Side-chain swaps in a nanobody against a Planctomycetia monooxygenase

Target, antibiotic biosynthesis monooxygenase from Planctomycetia: MKINRRTLLASGTALAGLSYLGGGLQAGGAETATVPADAIILTAMVKAKTGQEEAVKKALMSMVEPTRQEPGCLCYNLHQSKSAPTNFMFYEQWASKKALDAHGKTPHMKALGGKLKGKTDKGGGVVFYELLE

Starting nanobody (the binder), numbered sequentially along its chain: QVKLEESGGGLVQAGGSLRLSCAASGRTLSGYTMGWFRQTPGKERELVAAIRWSGGNTHYADSVKGRFTISRDNAKSTVYLQMNSLKPEDTAVYYCAAWIPSTALIYWGPGTQVTVSS

Backbone model:
């Protein structure tokens, strides 16, 4: 069964027990949830300056729909920390390194720098992950 | 649920062409990305090409750019992969895939074998 090795932990989807034989030819429950071998999994954190939380939130929200329109985007979700409202985090999955590189060159990514200027603190960053289960 | 059915695979001589089709049913495809992945023995699946259903934006792996074309037919809920100038290295099982970028959930077709002989 191919699905177990690349199943996304963040999905929470109980992979079908997951009968994939012929199932792709019939409407069933979730047919499969597998991460491609070249998928890039990361978190990107942005820390707003105290008092700038709403402005930073608005700027980061503007990324969500345009990024989800990129054909190489597998997942793009924005989160705000409940305990530290200055901390925002994107959970991201990209179909390949090439797809992620293309994201870096988009007009919406280029525009984000200006929207965040003067409103963020140090402590943000990108962390890459390997899917284990 | 999205159900995917591939067709068009087979054996072809190097330099030849094939066209893969993937019919989708079960849901409207608004908001979906559809694409083709391929898998060779001993490796995991890799992206070949993807297309946004509503906007039509495309993305290609470097190894197929200029030779393969992904397209869609809205009326038939079908995505196509036109594969030209085929090489033995293109030999793989090709899987149709569909996903919405907010769920991290990818629906897969059963796969179709493409074999390119020297």
């Amino acid at each position: 069964m191919k699905i177990n090795r690349r199943t996304l932990l963040a999905s929470g989807t109980a992979l079908a027990g997951l009968s994939y034989l012929g199932g792709g030819l019939q409407a069933g429950g979730a047919e499969t949830a597998t991460v491609p071998a070249d998928a890039i999994i990361l978190t990107a954190m942005v820390k707003a300056k105290t008092g700038q939380e709403e402005a930073v939130k608005k700027a980061l929200m503007s990324m969500v729909e345009p990024t989800r329109q990129e054909p190489g985007c597998l997942c793009y979700n924005l989160h705000q920390s409940k305990s530290a409202p200055t901390n925002f985090m994107f959970y991201e999955q990209w179909a390949s390194k090439k797809a992620l590189d293309a994201h870096g060159k988009t007009p919406h990514m280029k525009a984000l720098g200006g929207k965040l200027k003067g409103k963020t603190d140090k402590g943000g960053g990108v962390v890459f992950y390997e899917l284990l289960e | 649920q999205v159900k995917l059915e591939e067709s068009g695979g087979g054996l072809v001589q190097a330099g030849g062409s094939l066209r893969l089709s993937c019919a989708a049913s079960g849901r409207t495809l608004s908001g979906y990305t559809m694409g083709w992945f391929r898998q060779t023995p001993g490796k995991e699946r890799e992206l070949v090409a993807a297309i946004r259903w509503s906007g039509g934006n495309t993305h290609y792996a470097d190894s197929v750019k200029g030779r393969f074309t992904i397209s869609r037919d809205n009326a038939k809920s079908t995505v196509y992969l036109q594969m030209n100038s085929l090489k033995p290295e293109d030999t793989a099982v090709y899987y149709c895939a569909a996903w919405i970028p907010s769920t991290a959930l990818i629906y897969w077709g059963p796969g179709t074998q493409v074999t390119v002989s020297s």

Binding was never measured; every structure and outcome here is a computational prediction.

1. The first candidate carried p.Ile51Tyr/p.Ile106Leu. In the binder's CDR2, Ile51 had grazed the target's Pro71, while Ile106 in CDR3 had packed against the target's Pro36 and Leu74. With these swaps, the model predicted looser binding. It found no dependable placement for the binder. Leucine is as hydrophobic as isoleucine but branches differently, so shape may have mattered, although the bulky tyrosine could equally have been responsible.

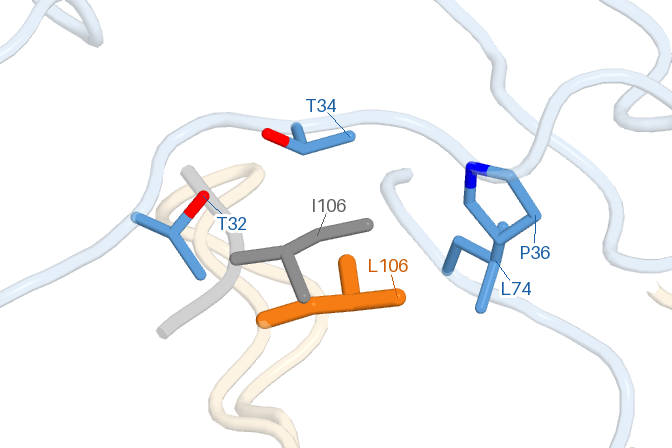
The p.Ile106Leu swap near target Pro36 and Leu74, with the old side chain gray, the new one orange and target residues blue. These views use one predicted model apiece and draw its polar contacts as dashes; a bond that most other predictions lack is treated as absent in the text.

2. The swaps p.Arg52Gln/p.Asn57Met both fell in CDR2. Arg52 had hydrogen-bonded to the target's Gln69 and lain along its Gln69, Glu70 and Pro71; Asn57 had also met that proline. The best design so far remained by far the better predicted binder. The candidate's position was uncertain. Glutamine can donate hydrogen bonds, but perhaps lacked the reach or charge of arginine.

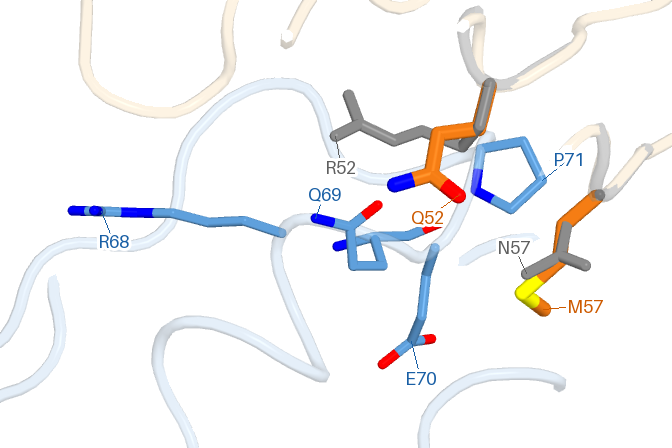
The p.Arg52Gln/p.Asn57Met swaps, overlaid on the earlier pose beside target Gln69, Glu70 and Pro71.

3. In CDR3, p.Pro101Asp/p.Tyr107Phe replaced a proline that had rested on the target's Arg68 and formed a backbone hydrogen bond with its Tyr76. Tyr107 had only brushed the target's Ala30 and Glu31. The change greatly decreased predicted affinity. No reliable complex emerged. Aspartate might have paired with the target's arginine, but proline's ring restrains the backbone, and that restraint may have mattered more.

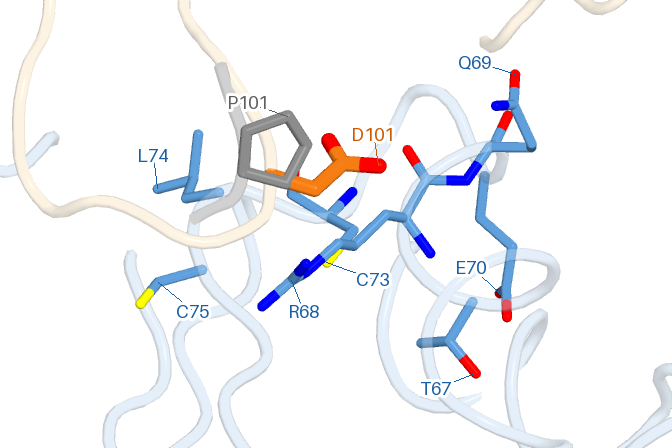
The p.Pro101Asp swap, overlaid on the earlier pose near target Arg68, Leu74 and Cys75.

4. Next came p.Asn57Trp/p.Leu105Lys. The binder's Asn57 had contacted the target's Pro71, and its Leu105, in CDR3, the target's Ala33. As a result of the swaps, computed affinity fell steeply. The model could not settle on a pose. Tryptophan may have crowded the proline, or lysine's charge may have suited the nonpolar alanine poorly.

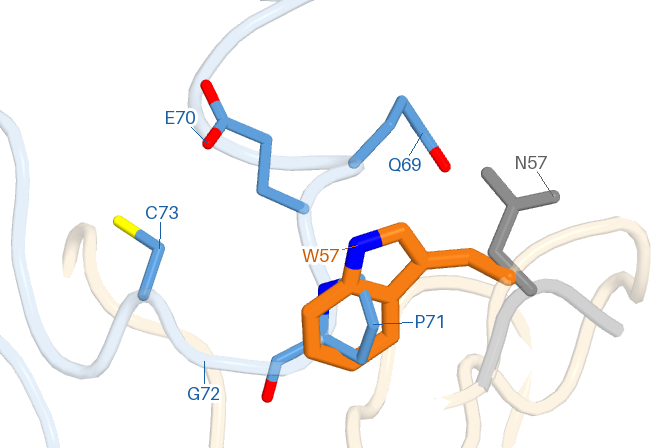
The p.Asn57Trp swap, overlaid on the earlier pose near target Pro71 and Gly72.

5. The pair p.Thr33Val/p.Arg52Tyr altered CDR1's Thr33, which had packed against the target's Pro71, and Arg52, the partner of the target's Gln69. Introducing them gave much looser predicted binding. New contacts could not be assigned. Valine kept threonine's shape without its hydroxyl, whereas tyrosine replaced a flexible cation with a rigid ring, making position 52 the likelier cause.

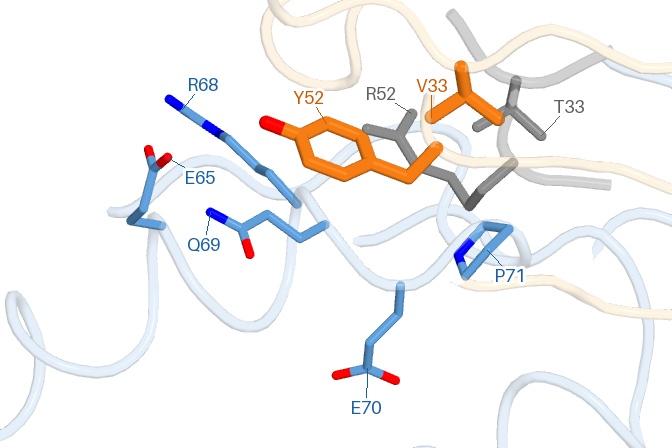
The p.Thr33Val/p.Arg52Tyr swaps beside target Gln69, Glu70 and Pro71.

6. With p.Arg52Gln/p.Ile100Thr, the arginine bonded to the target's Gln69 was exchanged alongside CDR3's Ile100, which had skimmed the target's Leu74. The best design so far was predicted to bind far better. The candidate lacked a credible pose. Glutamine at 52 had now fared badly with two different partners, which pointed toward the arginine's loss without isolating it.

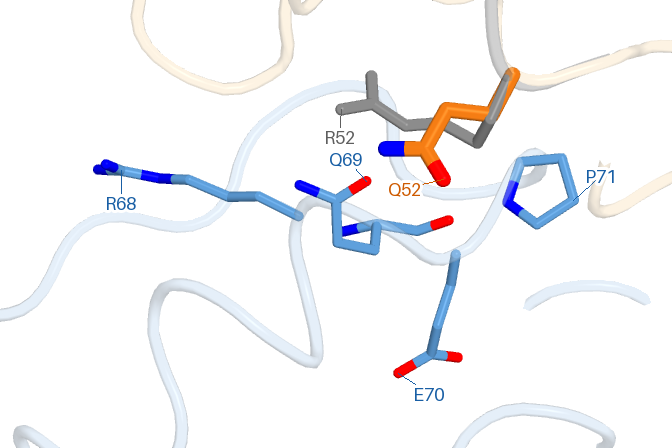
The p.Arg52Gln swap, overlaid on the earlier pose near target Arg68, Gln69 and Glu70.

7. The swaps p.Thr33Ile/p.Arg52His revisited two binder residues that had shared the target's Pro71, with Arg52 also bonding to its Gln69. The change sharply reduced modelled affinity. Docking was again unresolved. Histidine is shorter than arginine and usually uncharged, so it was probably a poor substitute, though the larger isoleucine may have contributed.

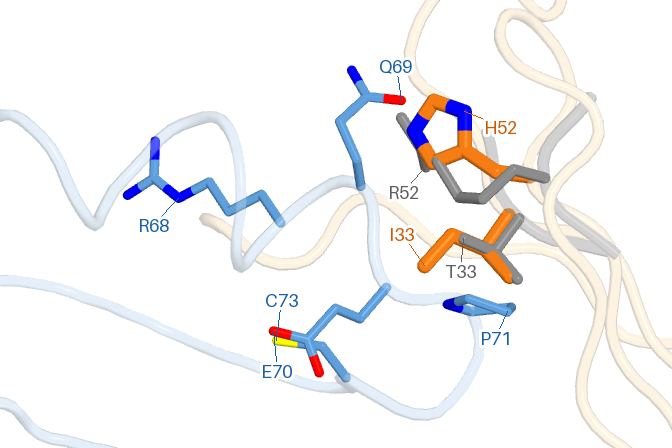
The p.Thr33Ile/p.Arg52His swaps beside target Gln69, Glu70 and Pro71.

8. Within CDR3, p.Pro101Val/p.Thr103Ser changed the proline that had met the target's Arg68 and Tyr76, and a threonine with no lasting target contact. Predicted affinity dropped substantially. No trustworthy arrangement was found. Valine preserved a small hydrophobic side chain but not the ring, again suggesting that the loop relied on proline's stiffness.

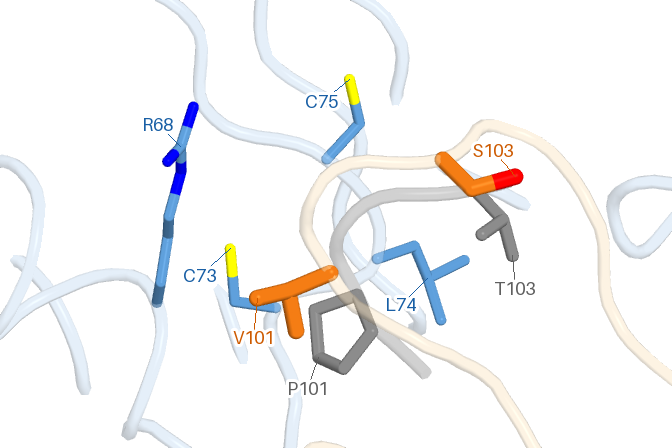
The p.Pro101Val/p.Thr103Ser swaps near target Arg68, Leu74 and Cys75.

9. The candidate p.Leu105Gln/p.Tyr107Thr altered CDR3 where Leu105 had lain against the target's Ala33 and Tyr107 had grazed its Ala30 and Glu31. With these swaps, the model predicted tighter binding, and both were carried forward. Gln105 still met the alanine, and Thr107 brushed only the glutamate. The binder shifted, and its framework Trp108 gained a hydrogen bond to the backbone of the target's Thr34. Smaller or more polar side chains may have let this edge settle against the target's loop.

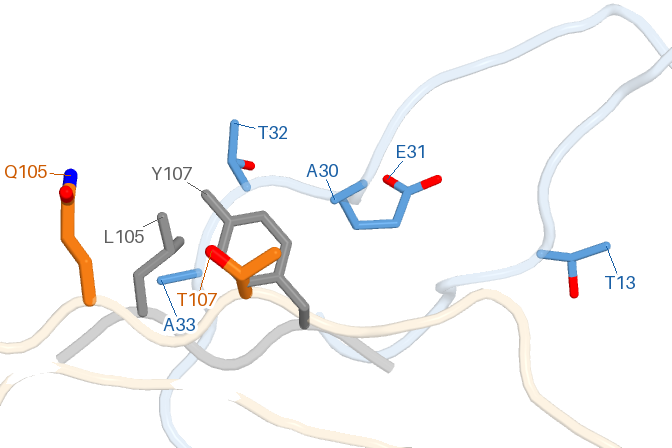
The p.Leu105Gln/p.Tyr107Thr swaps near target Ala30, Glu31 and Ala33.

10. In p.Ile51Leu/p.Pro101Val, the binder's Ile51 had lightly touched the target's Pro71, while Pro101 had engaged the target's Arg68 and the backbone of its Tyr76. The best design so far stayed well ahead in predicted binding. The candidate could not be placed with confidence. All three replacements of Pro101 had accompanied large losses, consistent with a structural role, although none was tested alone.

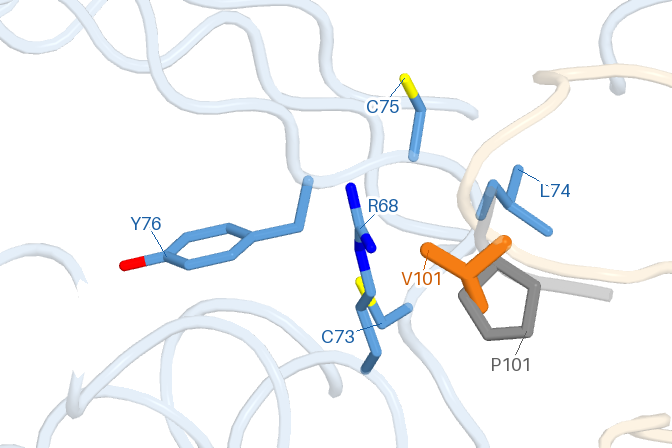
The p.Pro101Val swap near target Arg68, Cys75 and Tyr76.

11. The swaps p.Ala50Gln/p.Trp99Tyr affected CDR2's Ala50, which had sat against the target's Pro71, and CDR3's Trp99, which had covered the target's Leu74 and hydrogen-bonded to its Cys73 backbone. The change markedly lowered predicted affinity. No convincing binding mode remained. Glutamine may not have fitted alanine's space, and tyrosine would present its hydrogen-bond donor differently from tryptophan.

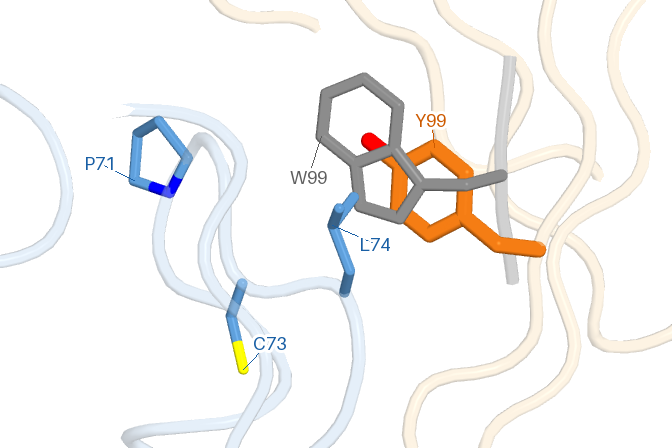
The p.Trp99Tyr swap beside target Pro71, Cys73 and Leu74.

12. Two CDR3 residues grew in p.Ile100Phe/p.Ala104Arg. Ile100 had skimmed the target's Leu74, and Ala104 by then only grazed the target's Cys75 and Gln93. As a result of the swaps, computed affinity decreased. Phe100 made only the same faint contact, while Arg104 reached the target's Tyr91. The pose moved and the binder's Trp108 lost its hydrogen bond, so the added bulk may have displaced the loop.

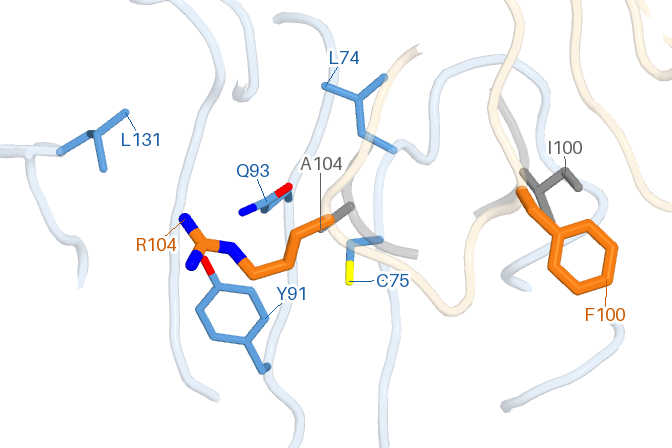
The p.Ile100Phe/p.Ala104Arg swaps near target Leu74, Cys75, Tyr91 and Gln93.

13. The pair p.Gly55Thr/p.Ile100Asp replaced a CDR2 glycine with no persistent target contact and the isoleucine at the fringe of the target's Leu74. Introducing them gave tighter predicted binding, and both were kept. Asp100 stayed marginal, and Thr55 brushed the target's Gln69. As the pose shifted, the binder's Ser54 gained a hydrogen bond to that glutamine, but Arg52 stopped packing on the target's Pro71 and Trp108 lost its hydrogen bond. A better-seated CDR2 was plausible, though these mixed changes did not clearly explain the gain.

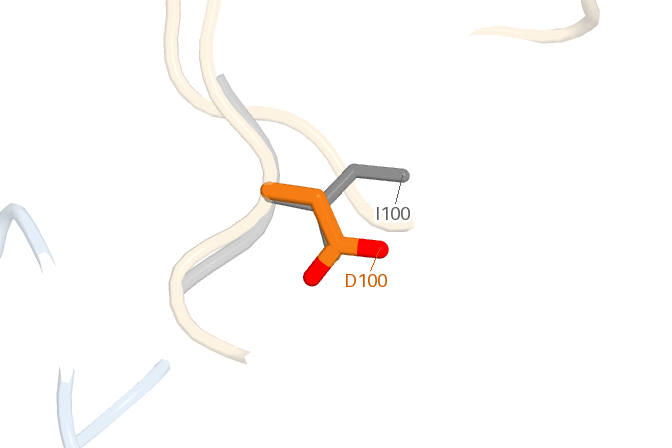
The p.Ile100Asp swap, with no target residue near enough to be drawn.

14. With p.Thr33Asp/p.Asp100Glu, the binder's threonine against the target's Pro71 became acidic, and its aspartate at the edge of the target's Leu74 was lengthened. The best design so far remained a much better predicted binder. The candidate's placement was unreliable. Burying a carboxylate against proline, near the target's Glu70, could have been costly, but the glutamate swap could not be excluded.

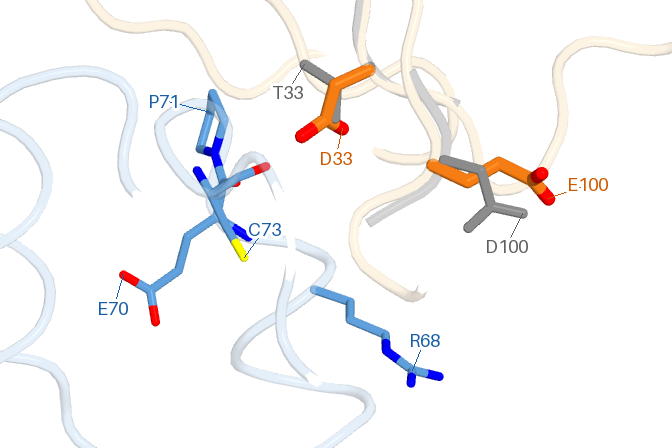
The p.Thr33Asp/p.Asp100Glu swaps, overlaid on the earlier pose near target Arg68, Glu70 and Pro71.

15. In CDR3, p.Ser102Gln/p.Thr107Arg changed a serine whose backbone had hydrogen-bonded to the target's Asn77 and a threonine that had grazed the target's Glu31. The change decreased predicted affinity. Gln102 kept the backbone bond and added packing against the target's Arg68, while Arg107 formed no stable contact, even with the glutamate. These contacts left the decline unexplained.

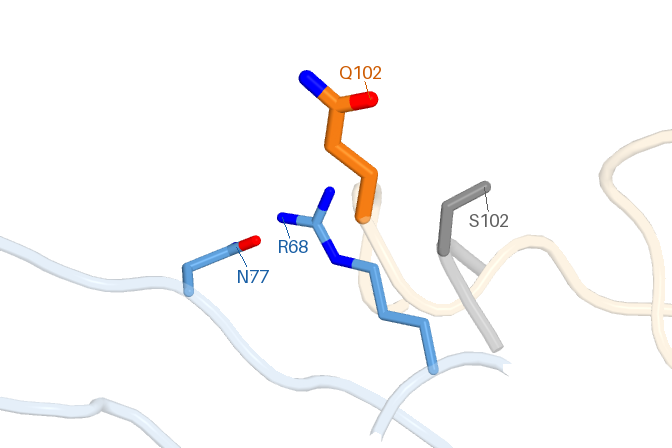
The p.Ser102Gln swap beside target Arg68 and Asn77.

16. The swaps p.Thr58Pro/p.Ile106Phe involved CDR2's Thr58, which had just reached the target's Pro71, and Ile106, which had nestled against the target's Pro36 and Leu74. Modelled affinity fell a long way. No pose was well supported. Proline may have distorted the binder's backbone; alternatively, phenylalanine, like leucine before it, may have fitted poorly where isoleucine had sat.

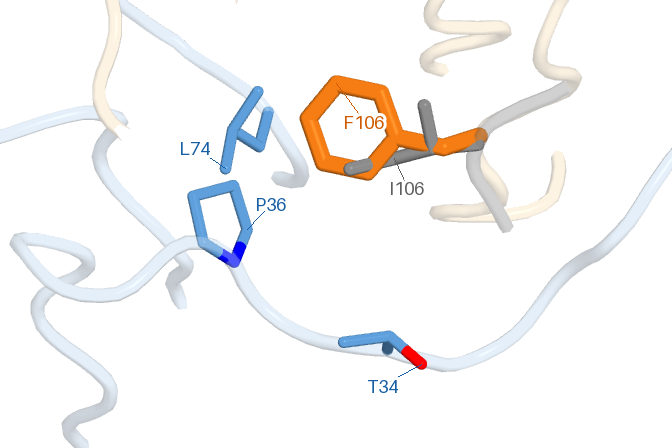
The p.Ile106Phe swap, overlaid on the earlier pose near target Pro36 and Leu74.

17. The candidate p.Asn57Leu/p.Gln105Tyr/p.Thr107Asn spanned CDR2 and CDR3. Asn57 had packed against the target's Pro71, Gln105 by then against its Thr32, and Thr107 had brushed its Glu31. With these swaps, the model predicted tighter binding, and all three were retained. In a shifted pose, Leu57 lay on the proline, Tyr105 met the target's Ala33, and Asn107 had no steady partner. Leucine and tyrosine may have supplied better nonpolar packing, but no swap could be credited alone. Hydrophobicity at 57 was no guarantee, since methionine and tryptophan had appeared in poorer candidates.

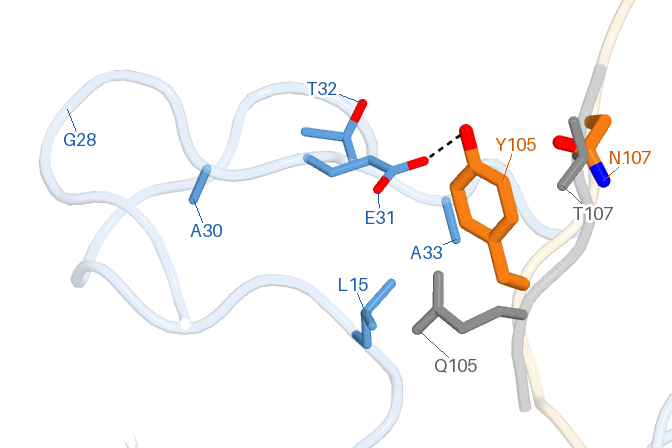
The p.Gln105Tyr/p.Thr107Asn swaps near target Glu31, Thr32 and Ala33.

Candidate 17 was the best overall. It differed from the start by p.Gly55Thr/p.Asn57Leu/p.Ile100Asp/p.Leu105Tyr/p.Tyr107Asn and was predicted to bind far better, although confidence in its interface was only moderate.

Final nanobody: QVKLEESGGGLVQAGGSLRLSCAASGRTLSGYTMGWFRQTPGKERELVAAIRWSTGLTHYADSVKGRFTISRDNAKSTVYLQMNSLKPEDTAVYYCAAWDPSTAYINWGPGTQVTVSS

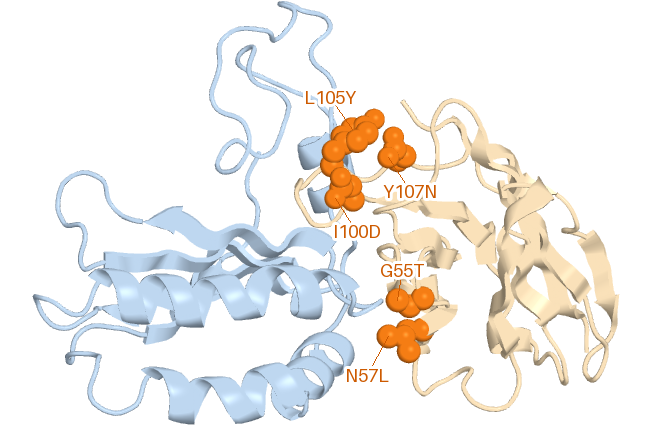
The whole final complex, with the target pale blue, the binder pale orange and side chains that differ from the start as orange spheres.

The predictions favored a binder that surrounded the target's Pro71 with Thr33, Ala50, Leu57 and His59, while Arg52 and Ser54 hydrogen-bonded to the target's Gln69. In CDR3, they favored Trp99 and Ile106 against the target's Leu74, with Pro101 and Ser102 making backbone hydrogen bonds to its Tyr76 and Asn77. The framework contributed too: Phe37 and Trp108 packed against the target's Pro36, Trp108 again bonded to its Thr34 backbone, and Asp62 formed a salt bridge with its Lys98.

Predicted gains came at the margins, in candidates with an uncharged residue at binder position 105, a small polar one at 107, threonine at 55 paired with aspartate at 100, and leucine at 57. The predictions argued against replacing the binder's Arg52, Pro101, Trp99 or Ile106, altering Thr33, or adding bulk at 50 or jointly at 100 and 104. Because swaps were always made together, these preferences remained inferences from combinations.